The target is a tail fiber protein from Caudoviricetes, the tailed bacteriophages, or possibly one domain of it. Its binding site is mostly helical, mixing hydrophobic side chains with threonines, glutamines and lysines.

Target sequence: MSDNYAVIYKGVVESIAMWDGISDWKPEANRTLQRLRDDSPVQVGWTYRSGQFEAPLTPVEMIDVESLRENKLDIIAKACAVAITSGFVSTALGKSYTYPSKVTDQANLTASVVDSLLSKDENWQTPFWCTDSDNVSQYRMHNKDQIQKVGQDAKSFILDTLVKKDQLENQIKVAETREQLNVIVW

Starting minibinder, with two helices: SSNDTKEEKLEKIMDLLNFFLDANKYLLKKAEKGDDDPYVDKEEEIKVRKKIIKILEKAIEKLEKES

Structure prediction before any mutation:
Amino acid sequence: MSDNYAVIYKGVVESIAMWDGISDWKPEANRTLQRLRDDSPVQVGWTYRSGQFEAPLTPVEMIDVESLRENKLDIIAKACAVAITSGFVSTALGKSYTYPSKVTDQANLTASVVDSLLSKDENWQTPFWCTDSDNVSQYRMHNKDQIQKVGQDAKSFILDTLVKKDQLENQIKVAETREQLNVIVW
Amino acid sequence: SSNDTKEEKLEKIMDLLNFFLDANKYLLKKAEKGDDDPYVDKEEEIKVRKKIIKILEKAIEKLEKES
């Protein structure tokens, strides 16, 4: 008794073979086999992913998916830019404070960190704006170690945010259907 | 960490400055290419990012000369 087997290469059904599961036959290198039910609609050209077969998209469906993909990439890029400029947390002063990160705030932090690095004054300090857990914002004194810790925490926050964007962009680029794209959010 | 050697602290500092330099160069390119956004002052962002880049380039150059 023979069954149909999908011969899969790089996620695409390359051929369909009849095989009894016993006879001396093997597919070409780098192929996998999936047994098909007698009523299976699977044909050459179908894709195989995560244990599921899918029919090829129509040309109209491919254009719609590509439009959604481009829109999702734009949304994620903008959300990342908003996140980077919406503030970050540092414990440089001994407890959690929130630091502003608008572009001018980034300039102030950069200048303060650089000044602390180039100063030979061991007692160097700068007032720097931050917000406590009670939502009170004011200038607070930071020494060299403290302002540089704020700089390191800003780096970690930016890097983590950029890594999140990269991970979502990679998911968007490999998604193949409208449903797969729709679940990818910031 | 507080246990870092002087050389390890300098390496972390240089990594921080180069990271900010690279990030600001990337964000400057994006601002220069981007469509106008009514909620973002594109001209101010470009101006400020160029200022940040100059600060970082001068600092990195000075630290490299002194090493």

All structures and binding outcomes here are computer predictions rather than measurements. The binder has 67 residues, so higher numbers belong to the target. Each mutant is made from, and compared with, the best design so far, called the working design.

## Mutant 1

Q: Does phenylalanine in place of Tyr26 weaken binding?

A: No, predicted binding looks unaffected. Removing this first-helix hydroxyl ends a hydrogen bond to target Lys165, which apparently contributes little. Tyr26 stays.

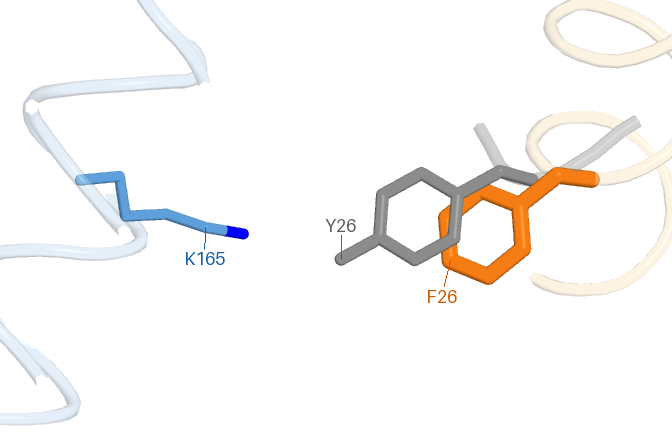
Phenylalanine in place of Tyr26 near Lys165, with the old side chain gray, the new orange and target residues blue. The close-ups each come from a single predicted structure, whose polar contacts are dashed; a bond that most other predictions lack is treated as absent in the text.

## Mutant 2

Q: Can glutamine in place of Phe20, with asparagine in place of Arg49, out-bind the working design?

A: No, the prediction is a tie, and neither is kept. Phe20 rests against target Gly151 and Lys155, whereas glutamine hydrogen-bonds to both in a shifted pose. On the second helix, asparagine loses Arg49's contact with Val103 and hydrogen bond to Gln106. Gains and losses may cancel.

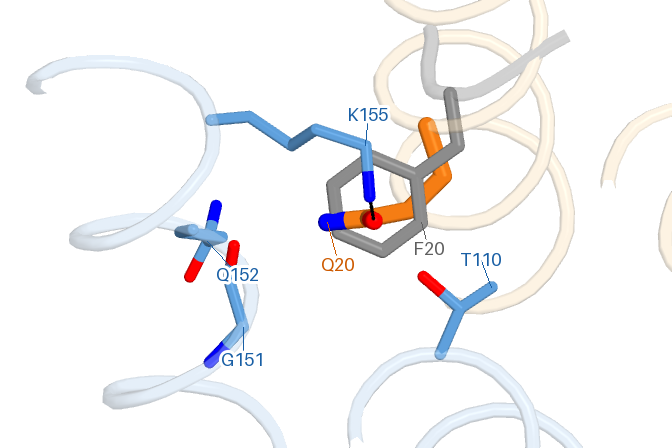
Glutamine in place of Phe20 near target Gly151 and Lys155, with the old binder overlaid on the new pose.

## Mutant 3

Q: Is isoleucine in place of Leu17, with methionine in place of Arg49, positive, negative or null for affinity?

A: Negative, the model predicts, so both are dropped. Position 17 leaves target Leu117 and only grazes Thr110, methionine holds neither Val103 nor Gln106, and the binder moves. Either replacement could be responsible.

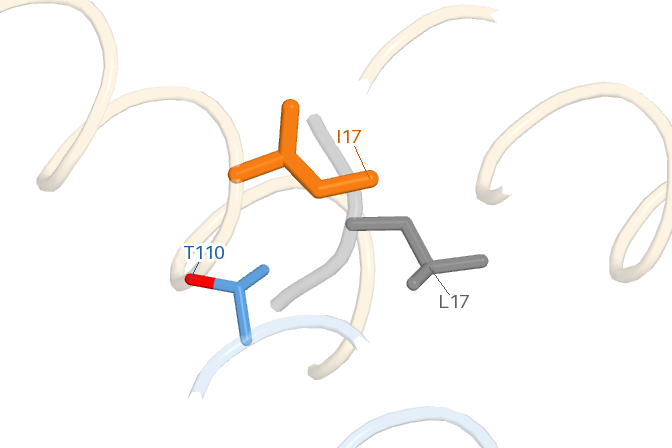
Isoleucine in place of Leu17 near target Thr110, with the old binder overlaid on the new pose.

## Mutant 4

Q: Does aspartate in place of Tyr39 favour or disfavour binding?

A: It favours predicted binding and joins the working design. Neither residue at this loop position touches the target consistently. Elsewhere, binder Lys12 loses a backbone hydrogen bond to Gln152, and binder Asp36 approaches the like-charged target Asp74. These contacts do not explain the gain.

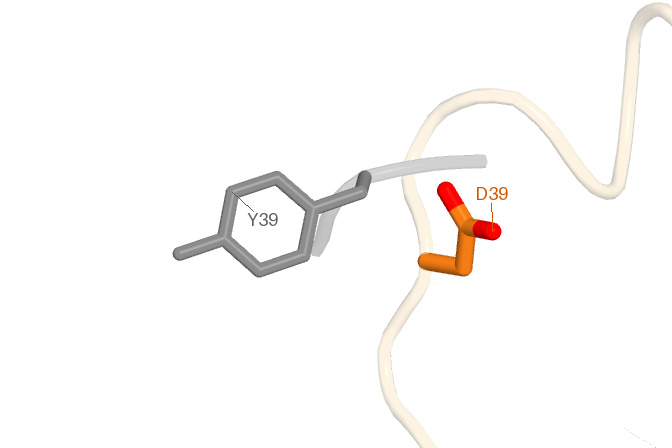
Aspartate in place of Tyr39, with the old binder overlaid on the new pose and no target residue near enough to draw.

## Mutant 5

Q: Would alanine in place of Phe19 weaken or strengthen the binder's grip?

A: It weakens the modelled grip, so Phe19 stays. The first-helix ring spans target Lys155, Ile158 and Leu159, while alanine reaches only Lys155. Uncovering the two hydrophobic residues probably accounts for the loss.

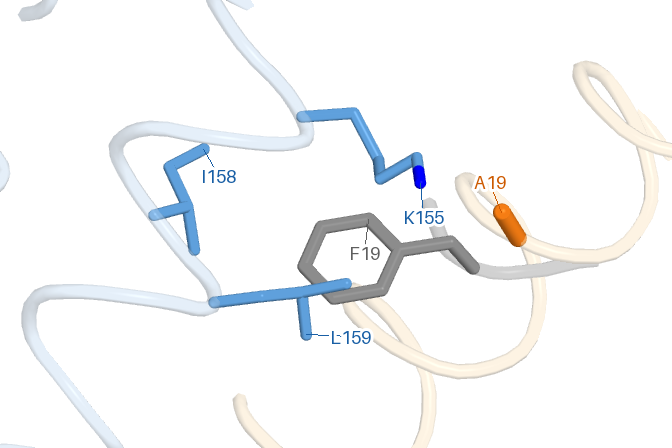
Alanine in place of Phe19 beside target Lys155, Ile158 and Leu159.

## Mutant 6

Q: Is glutamine in place of Leu56 an improvement?

A: No, it is a large predicted step backward, and is discarded. Leu56, on the second helix, sits against target Thr110. The mutant cannot be placed reliably, so its contacts are unknown, but burying a polar amide here may be costly.

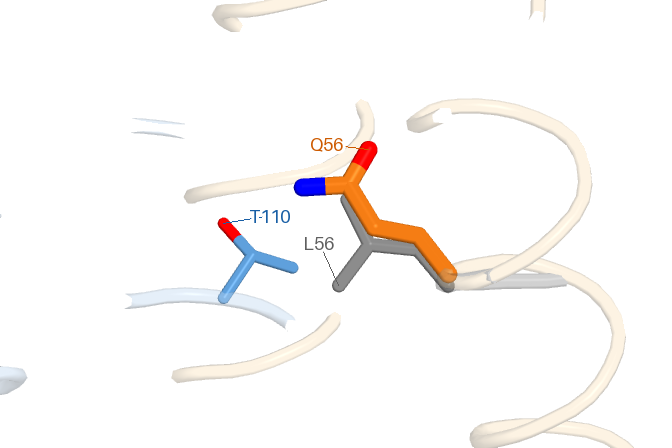
Glutamine in place of Leu56 near target Thr110, with the mutant overlaid on the earlier pose.

## Mutant 7

Q: Does tyrosine in place of Phe19 weaken binding?

A: Yes, predicted binding falls sharply, and Phe19 remains. Tyrosine touches and hydrogen-bonds to target Lys155 but abandons Ile158 and Leu159 as the binder repositions. Its hydroxyl seems ill suited to that hydrophobic patch.

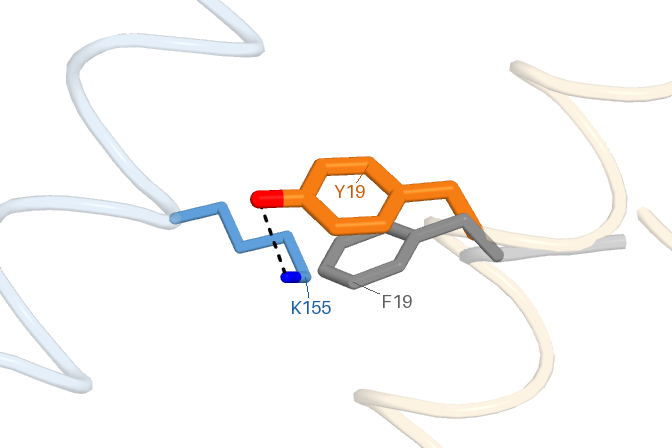
Tyrosine in place of Phe19 near target Lys155, with the old binder overlaid on the new pose.

## Mutant 8

Q: Can phenylalanine in place of Leu27, with lysine in place of Arg49, out-bind the working design?

A: No, it is predicted to fall short and is set aside. Phenylalanine settles against target Ile84, which leucine only brushes. Lysine keeps arginine's charge but loses the Gln106 hydrogen bond and most contact with Val103. Its shorter reach may matter, though neither replacement is tested alone.

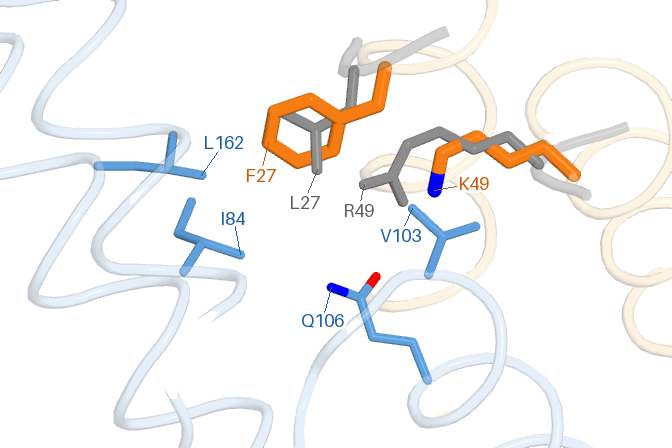
Lysine in place of Arg49 and phenylalanine in place of Leu27, with target Ile84, Val103 and Gln106.

## Mutant 9

Q: How does methionine in place of Ile13, with valine in place of Leu16, rate for affinity?

A: Positive, by prediction, and both first-helix replacements enter the working design. Methionine keeps target Leu117 and adds Gln148 and Gln152, while valine retains Gln152 and Lys155 but releases Gly151. Binder Leu63 also gains Leu117, and Asp36 no longer lies near Asp74. A long, flexible side chain beside a smaller one may fit better, but the credit belongs to the pair.

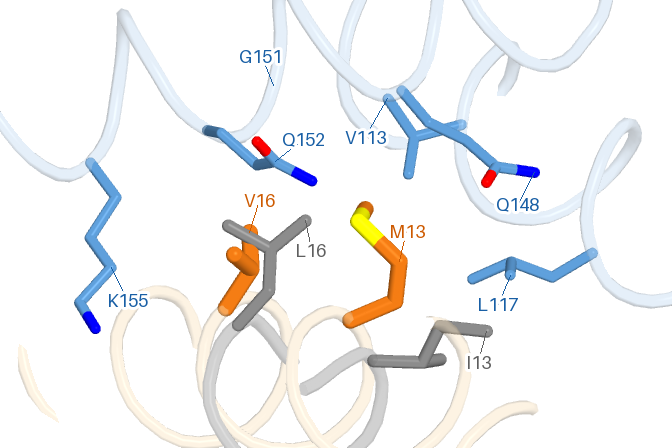
Valine in place of Leu16 and methionine in place of Ile13, with target Leu117, Gln148, Gln152 and Lys155.

## Mutant 10

Q: Does tryptophan in place of Leu27, with isoleucine in place of Val48, favour or disfavour binding?

A: It does neither in the model and is not adopted. Tryptophan reaches target Ile84 and Ile158, where leucine has no lasting contact. Isoleucine keeps Val103 but loses Thr104, and binder Tyr26 loses its bond to Lys165, perhaps offsetting the new packing.

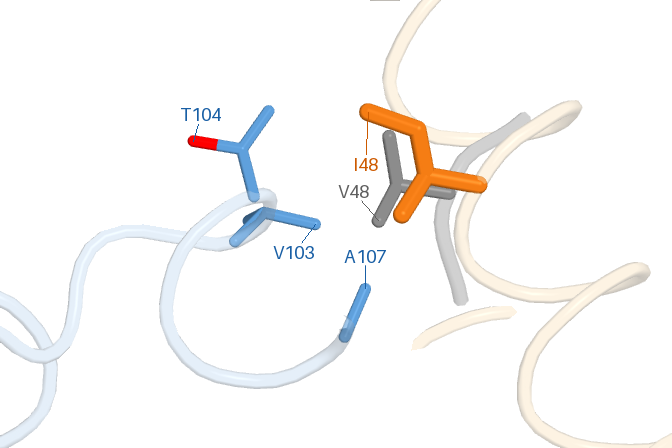
Isoleucine in place of Val48 beside target Val103, Thr104 and Ala107.

## Mutant 11

Q: Would leucine in place of Ala59 loosen or tighten the grip?

A: It greatly loosens the predicted grip, so Ala59 stays. Alanine lies against target Val114, and leucine adds Leu117 and Leu118. However, binder Phe20 loses Ala154, Tyr26 loses Lys165 and Val48 loses Val103. Extra bulk on the second helix may wedge the surfaces apart.

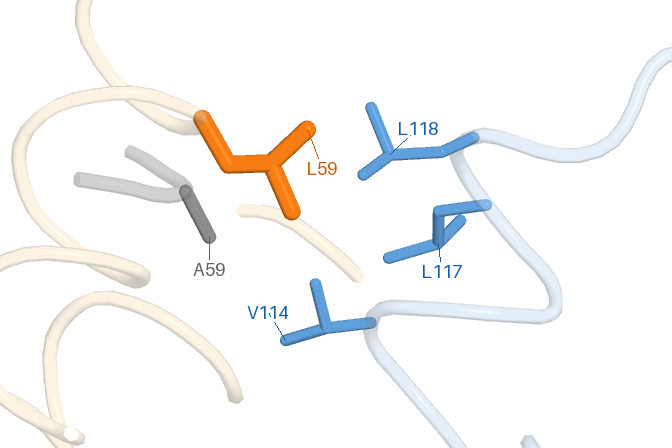
Leucine in place of Ala59 beside target Val114, Leu117 and Leu118.

## Mutant 12

Q: Is tryptophan in place of Leu27 an improvement by itself?

A: No, computed binding is on par, and Leu27 remains. The large ring again gains target Ile84 and Ile158 while binder Tyr26 loses its hydrogen bond. Added contact here seems to bring no net benefit.

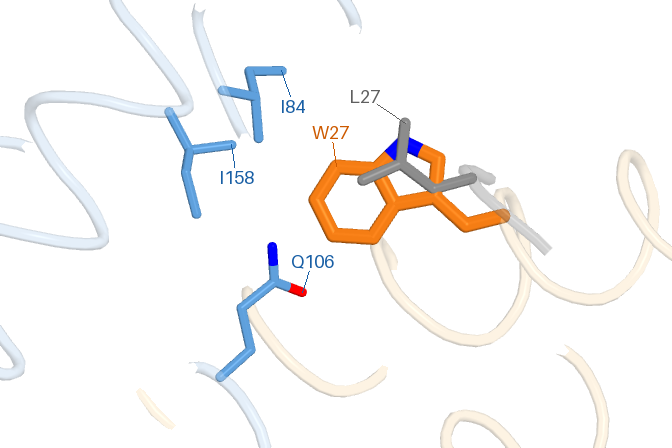
Tryptophan in place of Leu27 with target Ile84, Gln106 and Ile158.

## Mutant 13

Q: Does leucine in place of Ile55 weaken binding?

A: No, modelled binding looks much the same. Leucine keeps target Val114 and adds Thr110 and Ala111, suggesting that either hydrophobic shape suits this second-helix position. Ile55 stays.

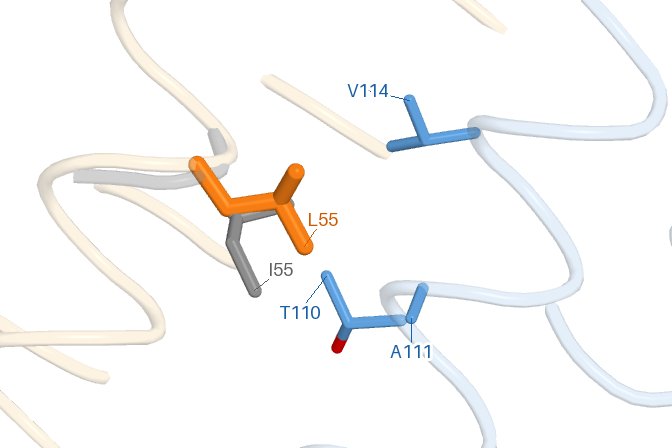
Leucine in place of Ile55 beside target Thr110, Ala111 and Val114.

## Mutant 14

Q: Can tyrosine in place of Phe19, with glutamine in place of Leu63, out-bind the working design?

A: No, it falls far short in the prediction and is dropped. Tyrosine again loses target Ile158 and Leu159, while glutamine keeps Leu118 but loses Leu117. The binder shifts, and its Met13 leaves Gln148 and Gln152. Mutant 7 suggests that tyrosine could suffice for the loss, leaving glutamine's share unknown.

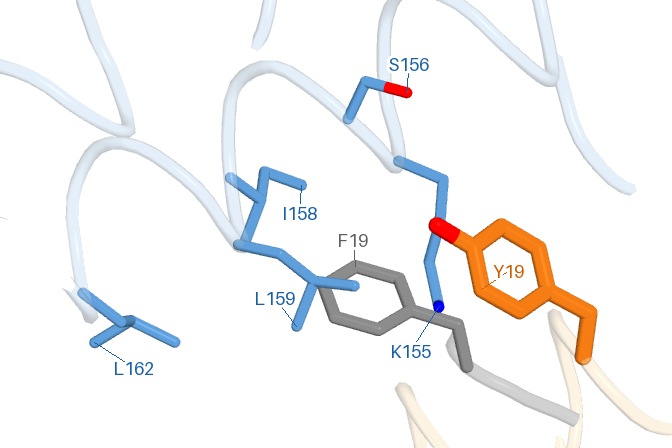
Tyrosine in place of Phe19 with target Lys155, Ile158 and Leu159.

## Mutant 15

Q: Is valine in place of Glu61, with methionine in place of Glu66, positive, negative or null for affinity?

A: Null is the expectation, and neither is kept. Position 61 has no persistent target contact either way, and position 66 trades a glancing touch on Lys120 for equally faint ones on Leu117 and Leu118. Both seem peripheral.

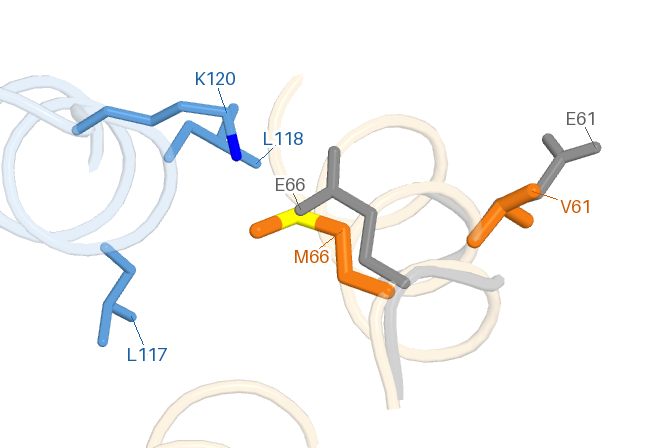
Methionine in place of Glu66 and valine in place of Glu61, with target Leu117, Leu118 and Lys120.

## Mutant 16

Q: Does methionine in place of Glu66, alone, favour or disfavour binding?

A: Neither, the model suggests, so Glu66 stays. Near the binder's end, methionine skims target Leu118 instead of Lys120, probably too lightly to matter.

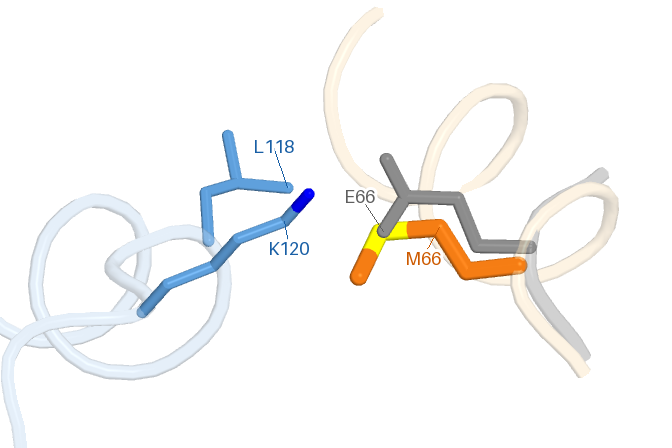
Methionine in place of Glu66 near target Leu118 and Lys120.

## Mutant 17

Q: Would isoleucine in place of Val48, alone, weaken or strengthen the grip?

A: Neither, as the computed grip is essentially unchanged. Isoleucine holds target Val103 but gives up Thr104, so an extra carbon appears tolerable without helping. Val48 stays.

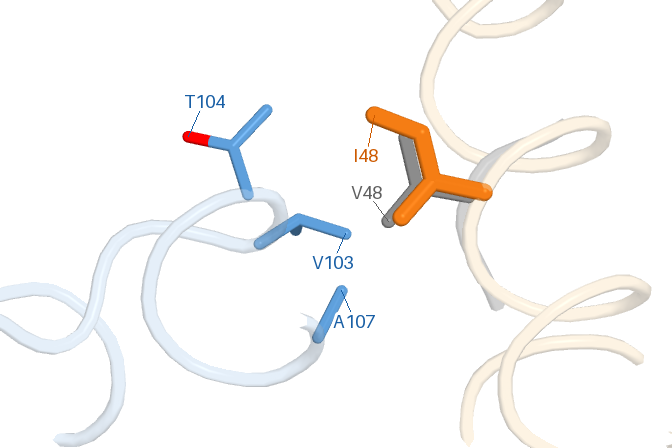
Isoleucine in place of Val48 with target Val103, Thr104 and Ala107.

## What this target wants

The best design carries methionine in place of Ile13, valine in place of Leu16 and aspartate in place of Tyr39. It is predicted to bind far better than the start, with a confidently modelled interface.

Final sequence: SSNDTKEEKLEKMMDVLNFFLDANKYLLKKAEKGDDDPDVDKEEEIKVRKKIIKILEKAIEKLEKES

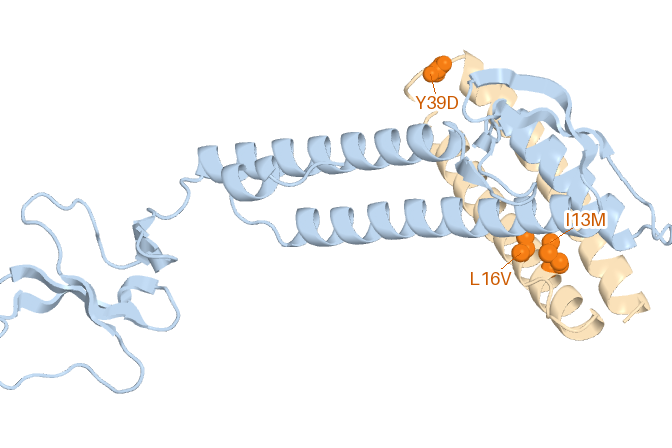
The final complex, with the target pale blue, the binder pale orange and side chains that differ from the start as orange spheres.

On the binder's first helix, the predictions favour phenylalanine at 19, covering target Lys155, Ile158 and Leu159. They also favour Met13 paired with Val16, against target Leu117, Gln148, Gln152 and Lys155. In the loop they prefer aspartate to tyrosine at 39, for reasons the contacts leave open.

On the second helix, they favour leucine at 56 against target Thr110 and a small alanine at 59 against Val114. Position 48 accepts valine or isoleucine, and 55 isoleucine or leucine. Binder Leu17, Phe20, Arg49, Ile52 and Leu63 also line the interface, but none is replaced alone, so their needs are less certain.

The predictions argue against shrinking Phe19 or adding a hydroxyl to it, making position 56 polar, or enlarging Ala59. Extra hydrophobic surface at 27, 61 or 66 brings no predicted gain in the mutants tried.